# Mutating a minibinder against a CdiI immunity protein domain

The target is a CdiI immunity protein domain-containing protein from Cyanophyceae, possibly a single domain of it.

Target sequence: MENNIKIEEAIKQEFGCYYLAEELEEGWEDYLPQMAEHSAFRLRDRLEKHNSITDLIQLLQNARNNPDHPIVQLICEQTLIDWVDEPEDWQILQTLLDMIVVNLKQEAD

Starting minibinder, 91 residues: RRLKRDLSKATILYARIQDIAEFAQAVLRFFEERKIESHPELQKEVAEIAARLEALANSISPDEVSDEQLAEAKELEKRLKELIRLYRASQ

Backbone model:
Amino acid sequence: MENNIKIEEAIKQEFGCYYLAEELEEGWEDYLPQMAEHSAFRLRDRLEKHNSITDLIQLLQNARNNPDHPIVQLICEQTLIDWVDEPEDWQILQTLLDMIVVNLKQEAD
Amino acid sequence: RRLKRDLSKATILYARIQDIAEFAQAVLRFFEERKIESHPELQKEVAEIAARLEALANSISPDEVSDEQLAEAKELEKRLKELIRLYRASQ
């Protein structure tokens, strides 16, 4: 679908700057809510005019349930982090995606 | 685990300030699109913070950026988050 192409482009742009590993490595638990809030704002900013936020939410929810999902692969490529390699890293990504979704839903309200 | 890049401290600081400045621009557009006419002081403060972050982001280079500049960016980011909370509480 054309919306999926726009959503994938937005995800590529968002995660392409996720090499701020210093904060992740030194306090990832305190940093994840901040990252999720930032990402939700930027993703909404990129996609709201395309009426794609509901599709983005569904895509992120699907991806968090499937480490082989094309979006998970894209995120690994853009962040330079192999999120699916260790269970603890995969859990961190799942938590991040869940928090992004929560933030996107809050803004819709 | 993570596939680290060999990045200098200055490059990391630069990238983080740029990231915060972009976040501020997204927040500013969020307030503008909502036409927050009942909250003109919130929109004005967000715009002022976004402008300060843009100026900071434009003044630095990957070779010449300091911890103090990142600390300034983080304080401005903290204030932006508070303004978002105030807006949400007013809804």

The site centers on a helical surface of the target, where H38 and F41 lie among the charged E37, R42 and D45. Binder helices 1 and 3 cover this surface, while the binder's N-terminal loop reaches a target loop around L80. All structures and binding effects here are computed, and none has been tested experimentally.

Each mutant is compared with the reference, the best design so far, which is initially the starting minibinder.

## 1. F30Y

If F30Y is introduced, binding is predicted to improve. In helix 1, F30 rests against target F41. Tyrosine keeps that contact, reaches target R44 and E107, and hydrogen bonds to the E107 backbone, which plausibly explains the gain in this pose. F30Y enters the reference.

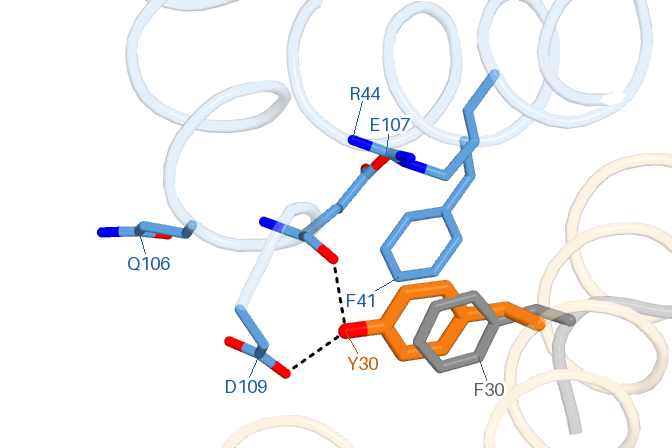
F30Y, with the old side chain in gray, the new one in orange, and target residues including F41, R44 and E107 in blue. In every panel, a dashed line is a polar contact in that particular model; the description keeps to bonds found in a majority of the models.

## 2. K81Y

The modeled verdict on K81Y is neutral. This helix 3 position gives up a salt bridge to target E37, but tyrosine still lies against E37 and hydrogen bonds to the backbone of target Q34. The exchange appears even, and K81 stays.

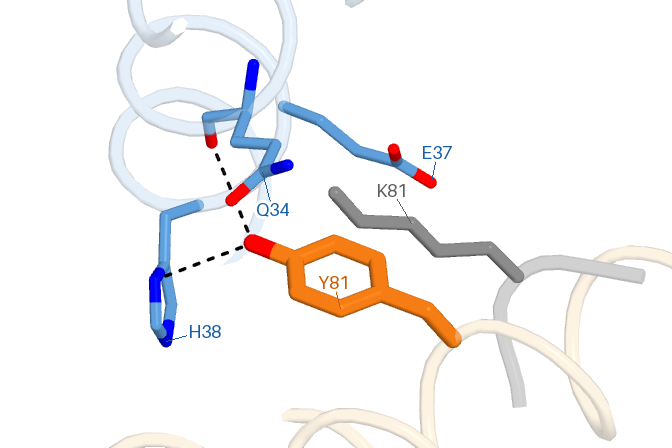
K81Y beside target Q34, E37 and H38.

## 3. R34Q

For R34Q, predicted binding is steady. R34 in helix 1 pairs with target E48 but also sits near the positive target R44. Glutamine makes no lasting contact, so losing an attraction and a repulsion together may cancel out. The reference is unchanged.

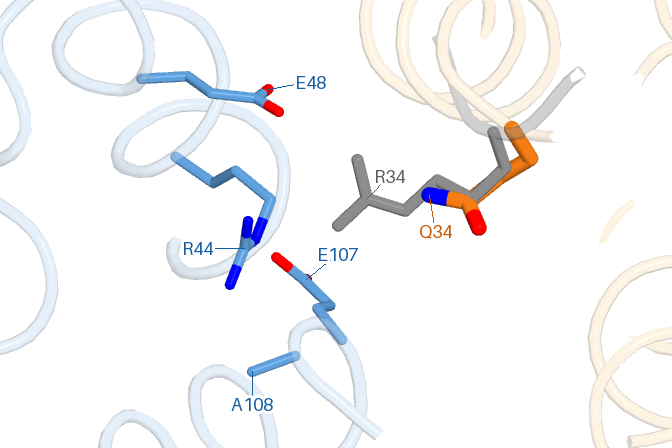
R34Q with target R44, E48 and E107.

## 4. R88P

With R88P, binding is expected to weaken. R88 in helix 3 touches target Q106, whereas proline has no stable partner, and the binder shifts on the target. Proline also lacks a backbone NH and may unsettle the helix. R88 stays.

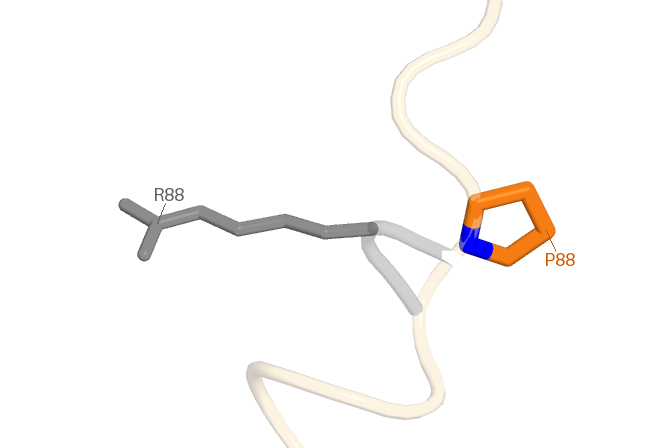
R88P, with the old binder laid onto the new pose and no target residue near enough to draw.

## 5. A15L

A15L comes out as a predicted gain. Alanine in helix 1 contacts target L20, while leucine settles against target Y19. The larger nonpolar side chain probably covers the aromatic ring better. A15L joins F30Y in the reference.

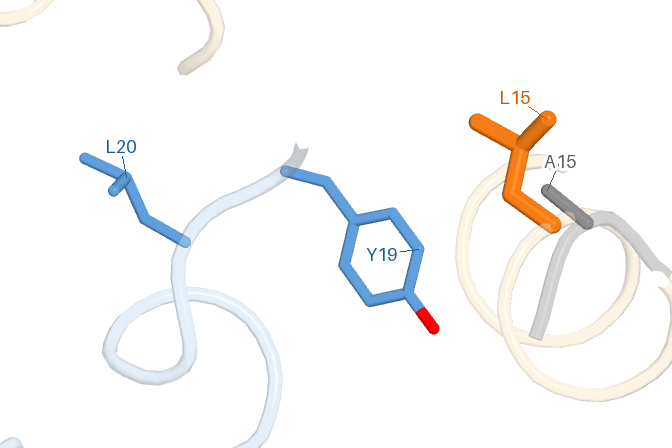
A15L next to target Y19 and L20.

## 6. D19P

For D19P, predicted binding is far lower. D19 in helix 1 hydrogen bonds to target H38 and holds target R42 through both a salt bridge and a backbone hydrogen bond. The mutant cannot be placed reliably on the target, suggesting that this pose depends on the aspartate's network. The reference keeps D19.

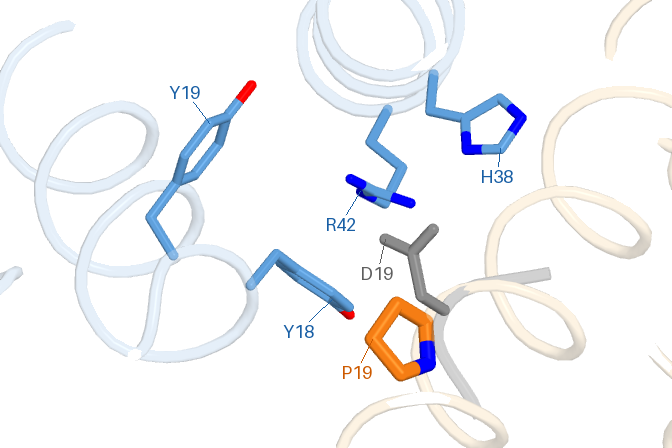
D19P with target Y18, Y19, H38 and R42.

## 7. R16K

If R16K is introduced, modeled binding weakens. Arginine in helix 1 leans on target L24 and pairs with target E26, while lysine only pairs with target E23. Charge is conserved, so arginine's reach and broad guanidinium group may be what matters. The mutation is dropped.

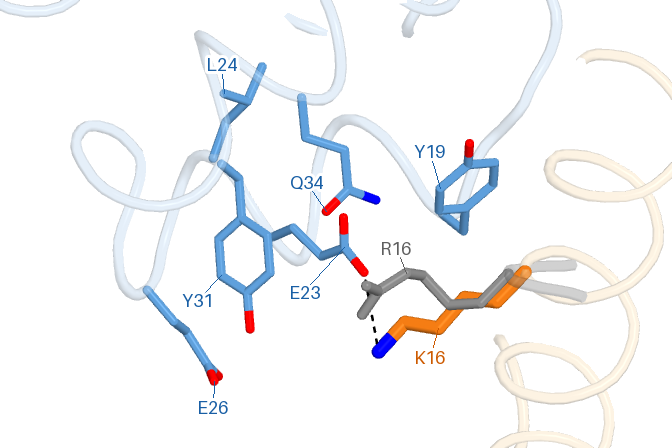
R16K among target residues including E23, L24 and E26.

## 8. L70Y

The computed verdict on L70Y is a loss. Neither residue at this helix 3 position holds a contact with the target, and binder K74 gains a hydrogen bond to target Q34. The contacts do not explain the result. L70 stays.

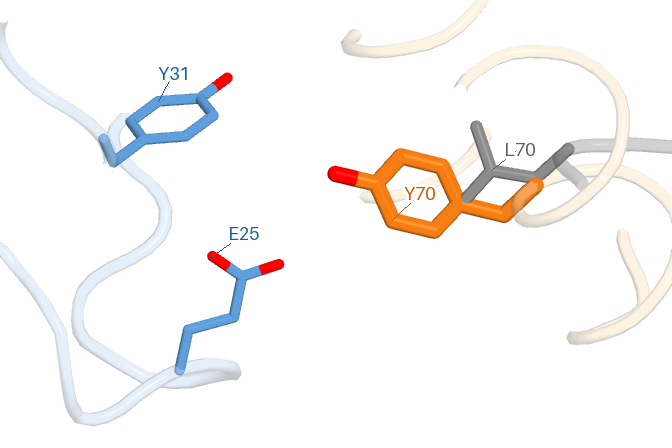
L70Y with target E25 and Y31.

## 9. R5P

For R5P, predicted binding is lower. R5 in the N-terminal loop only grazes target E23. Proline nestles against target Y18 and A21, but the pose moves, and binder D19 and A26 each lose a contact with target R42. The new packing seems too little to compensate, and R5 is retained.

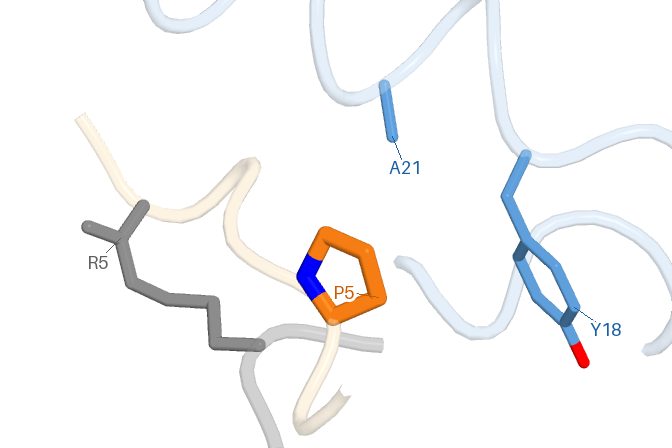
R5P near target Y18 and A21, with the old binder laid onto the new pose.

## 10. L15Q

With L15Q, binding is predicted to weaken sharply. Glutamine loses leucine's contact with target Y19, the pose shifts, and binder R1 loses its salt bridge to target D89. Together with A15L, this suggests that position 15 needs nonpolar bulk, since size alone does not suffice. L15 stays.

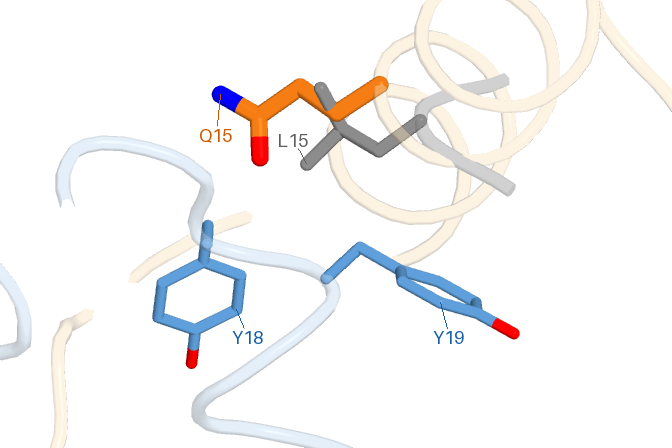
L15Q beside target Y18 and Y19.

## 11. E77S

E77S comes out as a large predicted loss. E77 in helix 3 hydrogen bonds to target H38, and the mutant has no dependable modeled pose. Serine is probably too short to reach the histidine, and it also lacks the charge. The reference keeps E77.

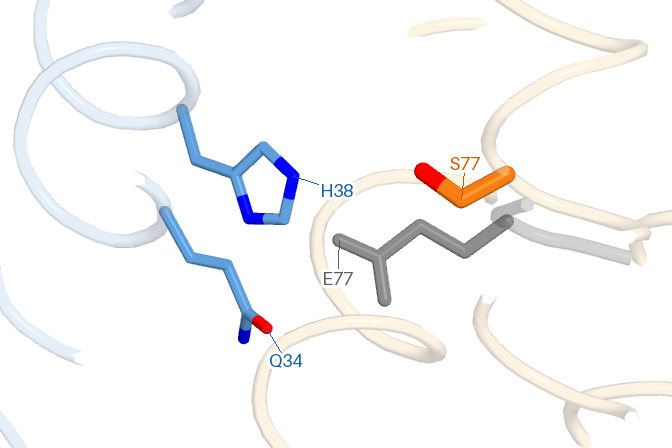
E77S with target Q34 and H38.

## 12. R29E

For R29E, computed binding is lower. R29 in helix 1 lies along target D45 and forms a salt bridge with it. Glutamate finds no steady partner and the binder moves, as might be expected when two acids face each other. R29 stays.

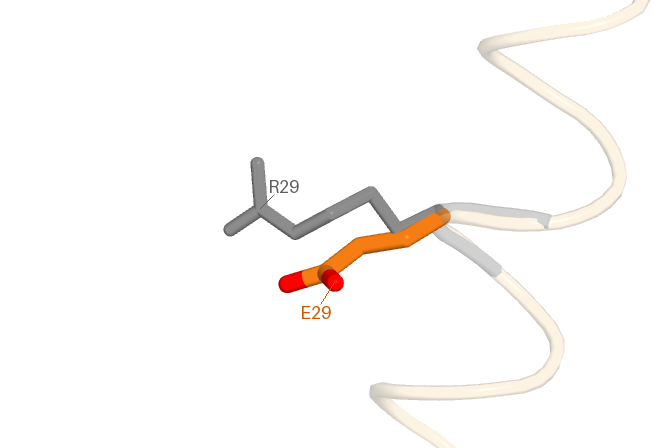
R29E, with the old binder overlaid on the new pose and no target residue close enough to show.

## 13. K81D

If K81D is introduced, binding is expected to improve. Aspartate gives up the salt bridge to target E37 and sits near that like charge, but it hydrogen bonds to target Q34 and H38.

The pose shifts as well. Binder E22 pairs with target R46, binder R88 pairs with target E37, and binder D19 loses its hydrogen bond to target H38. The new polar network apparently outweighs the losses. K81D joins F30Y and A15L in the reference.

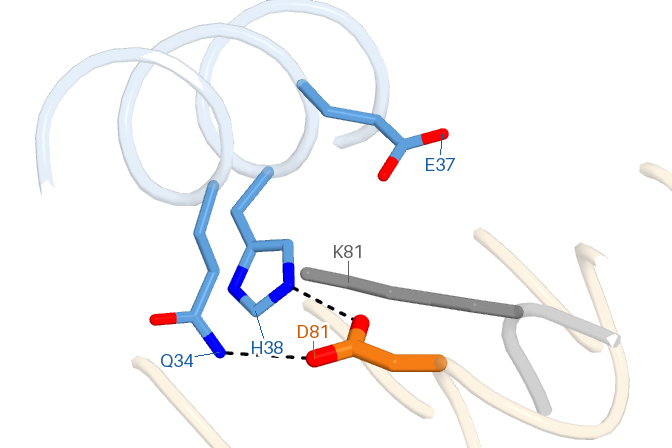
K81D beside target Q34, E37 and H38.

## 14. K9R

The modeled verdict on K9R is neutral. Neither side chain at this helix 1 position engages the target steadily, and the charge is the same. K9 stays.

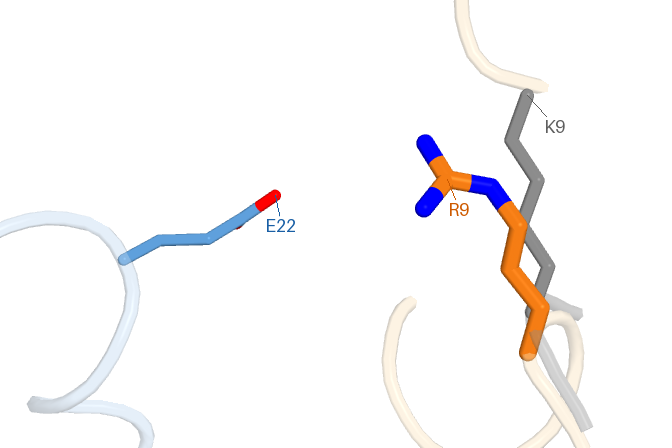
K9R with target E22.

## 15. Y30L

For Y30L, predicted binding is about the same. Leucine keeps the contact with target F41 and loses the one with target E107, while binder L15 gains a contact with target C17. In the current reference, tyrosine no longer hydrogen bonds to E107, which may be why a simple hydrophobic side chain does as well. Y30 remains.

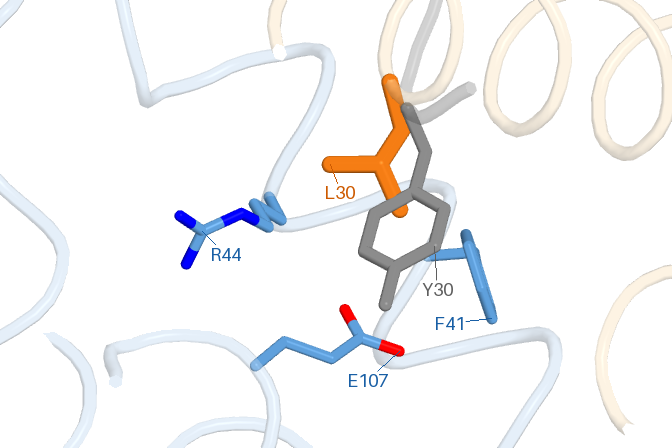
Y30L near target F41, R44 and E107.

## 16. D19P

If D19P is introduced into the current reference, binding is predicted to improve. In the pose adopted with K81D, D19 has only a backbone hydrogen bond with target R42, and proline preserves it.

In mutant 6, the same mutation removed an aspartate that also bonded to target H38 and formed a salt bridge. With those interactions already gone, the side chain is probably dispensable, although the contacts do not show why proline is better. D19P is carried forward.

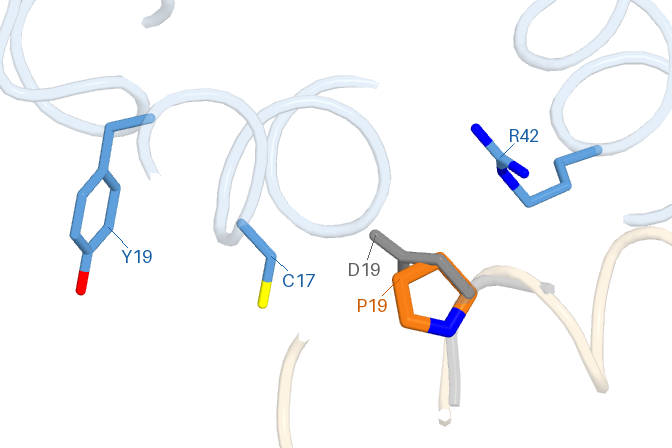
D19P with target C17, Y19 and R42.

## 17. R88N

R88N comes out as a computed loss. R88 now forms a salt bridge with target E37, and the shorter, neutral asparagine makes no lasting contact. Arginine may be useful here partly because it offsets the neighboring negative charges of target E37 and binder D81. R88 stays.

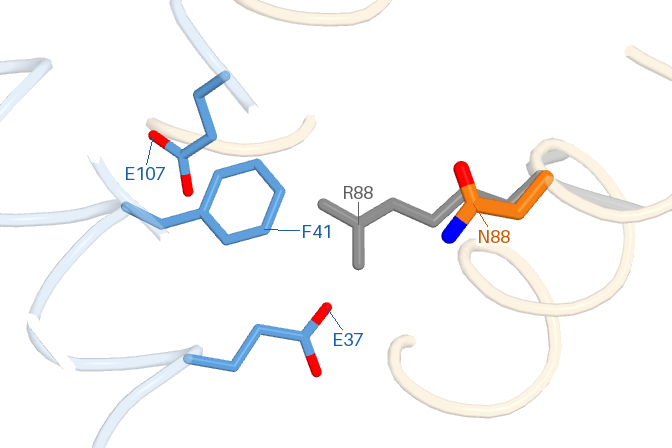
R88N with target E37, F41 and E107.

## 18. I84K

For I84K, predicted binding is lower. I84 in helix 3 sits against target F41. Lysine keeps that contact and adds a salt bridge to target E37, while binder R34 loses its hydrogen bond to the target E107 backbone. The aromatic ring likely prefers a branched, nonpolar neighbor. I84 is retained.

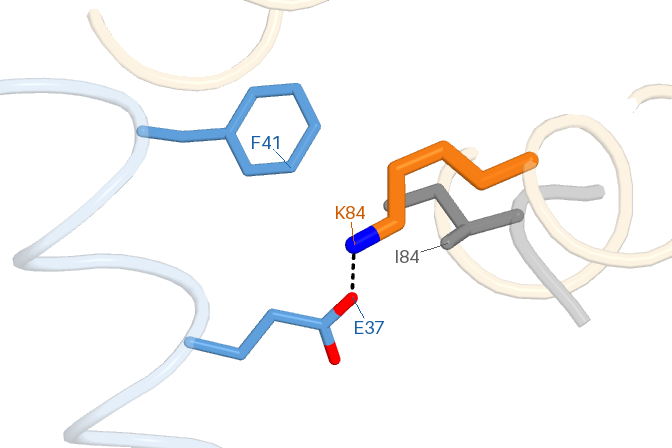
I84K beside target E37 and F41.

## The resulting design

The best design carries A15L, D19P, F30Y and K81D. It is predicted to bind far better than the start, and its interface is modeled with confidence.

Final sequence: RRLKRDLSKATILYLRIQPIAEFAQAVLRYFEERKIESHPELQKEVAEIAARLEALANSISPDEVSDEQLAEAKELEKRLDELIRLYRASQ

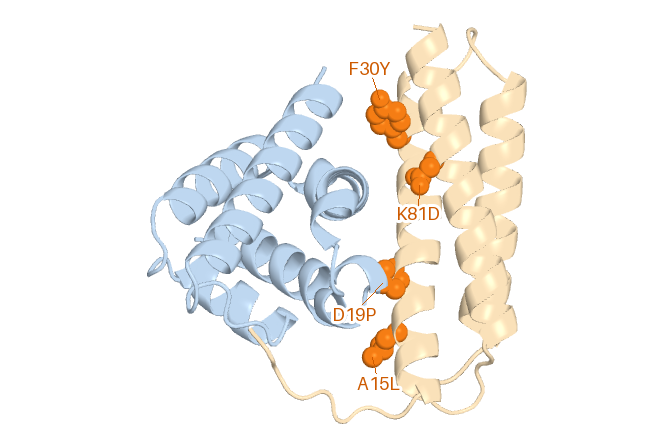
The final complex, with the target in pale blue, the binder in pale orange, and side chains that differ from the start as orange spheres.

## What this target wants from a binder

The predictions favor a nonpolar cluster around target F41, supplied by binder F23, A26, V27, Y30 and I84. Leucine serves about as well as tyrosine at position 30 in the later pose. Binder position 15 favors a sizable hydrophobic side chain, which ends up against target C17.

Around this core, they favor acids at binder positions 77 and 81 to hydrogen bond with target H38, and arginines at 16, 29 and 88 to pair with target E22, D45 and E37, respectively. Binder position 19 depends on context: aspartate is preferred while its side chain engages the target, and proline only in the K81D background.

In the binder, the predictions argue against glutamine at 15, lysine at 16 or 84, charge reversal at 29, tyrosine at 70, short neutral side chains at 77 or 88, and proline at 5 or 88.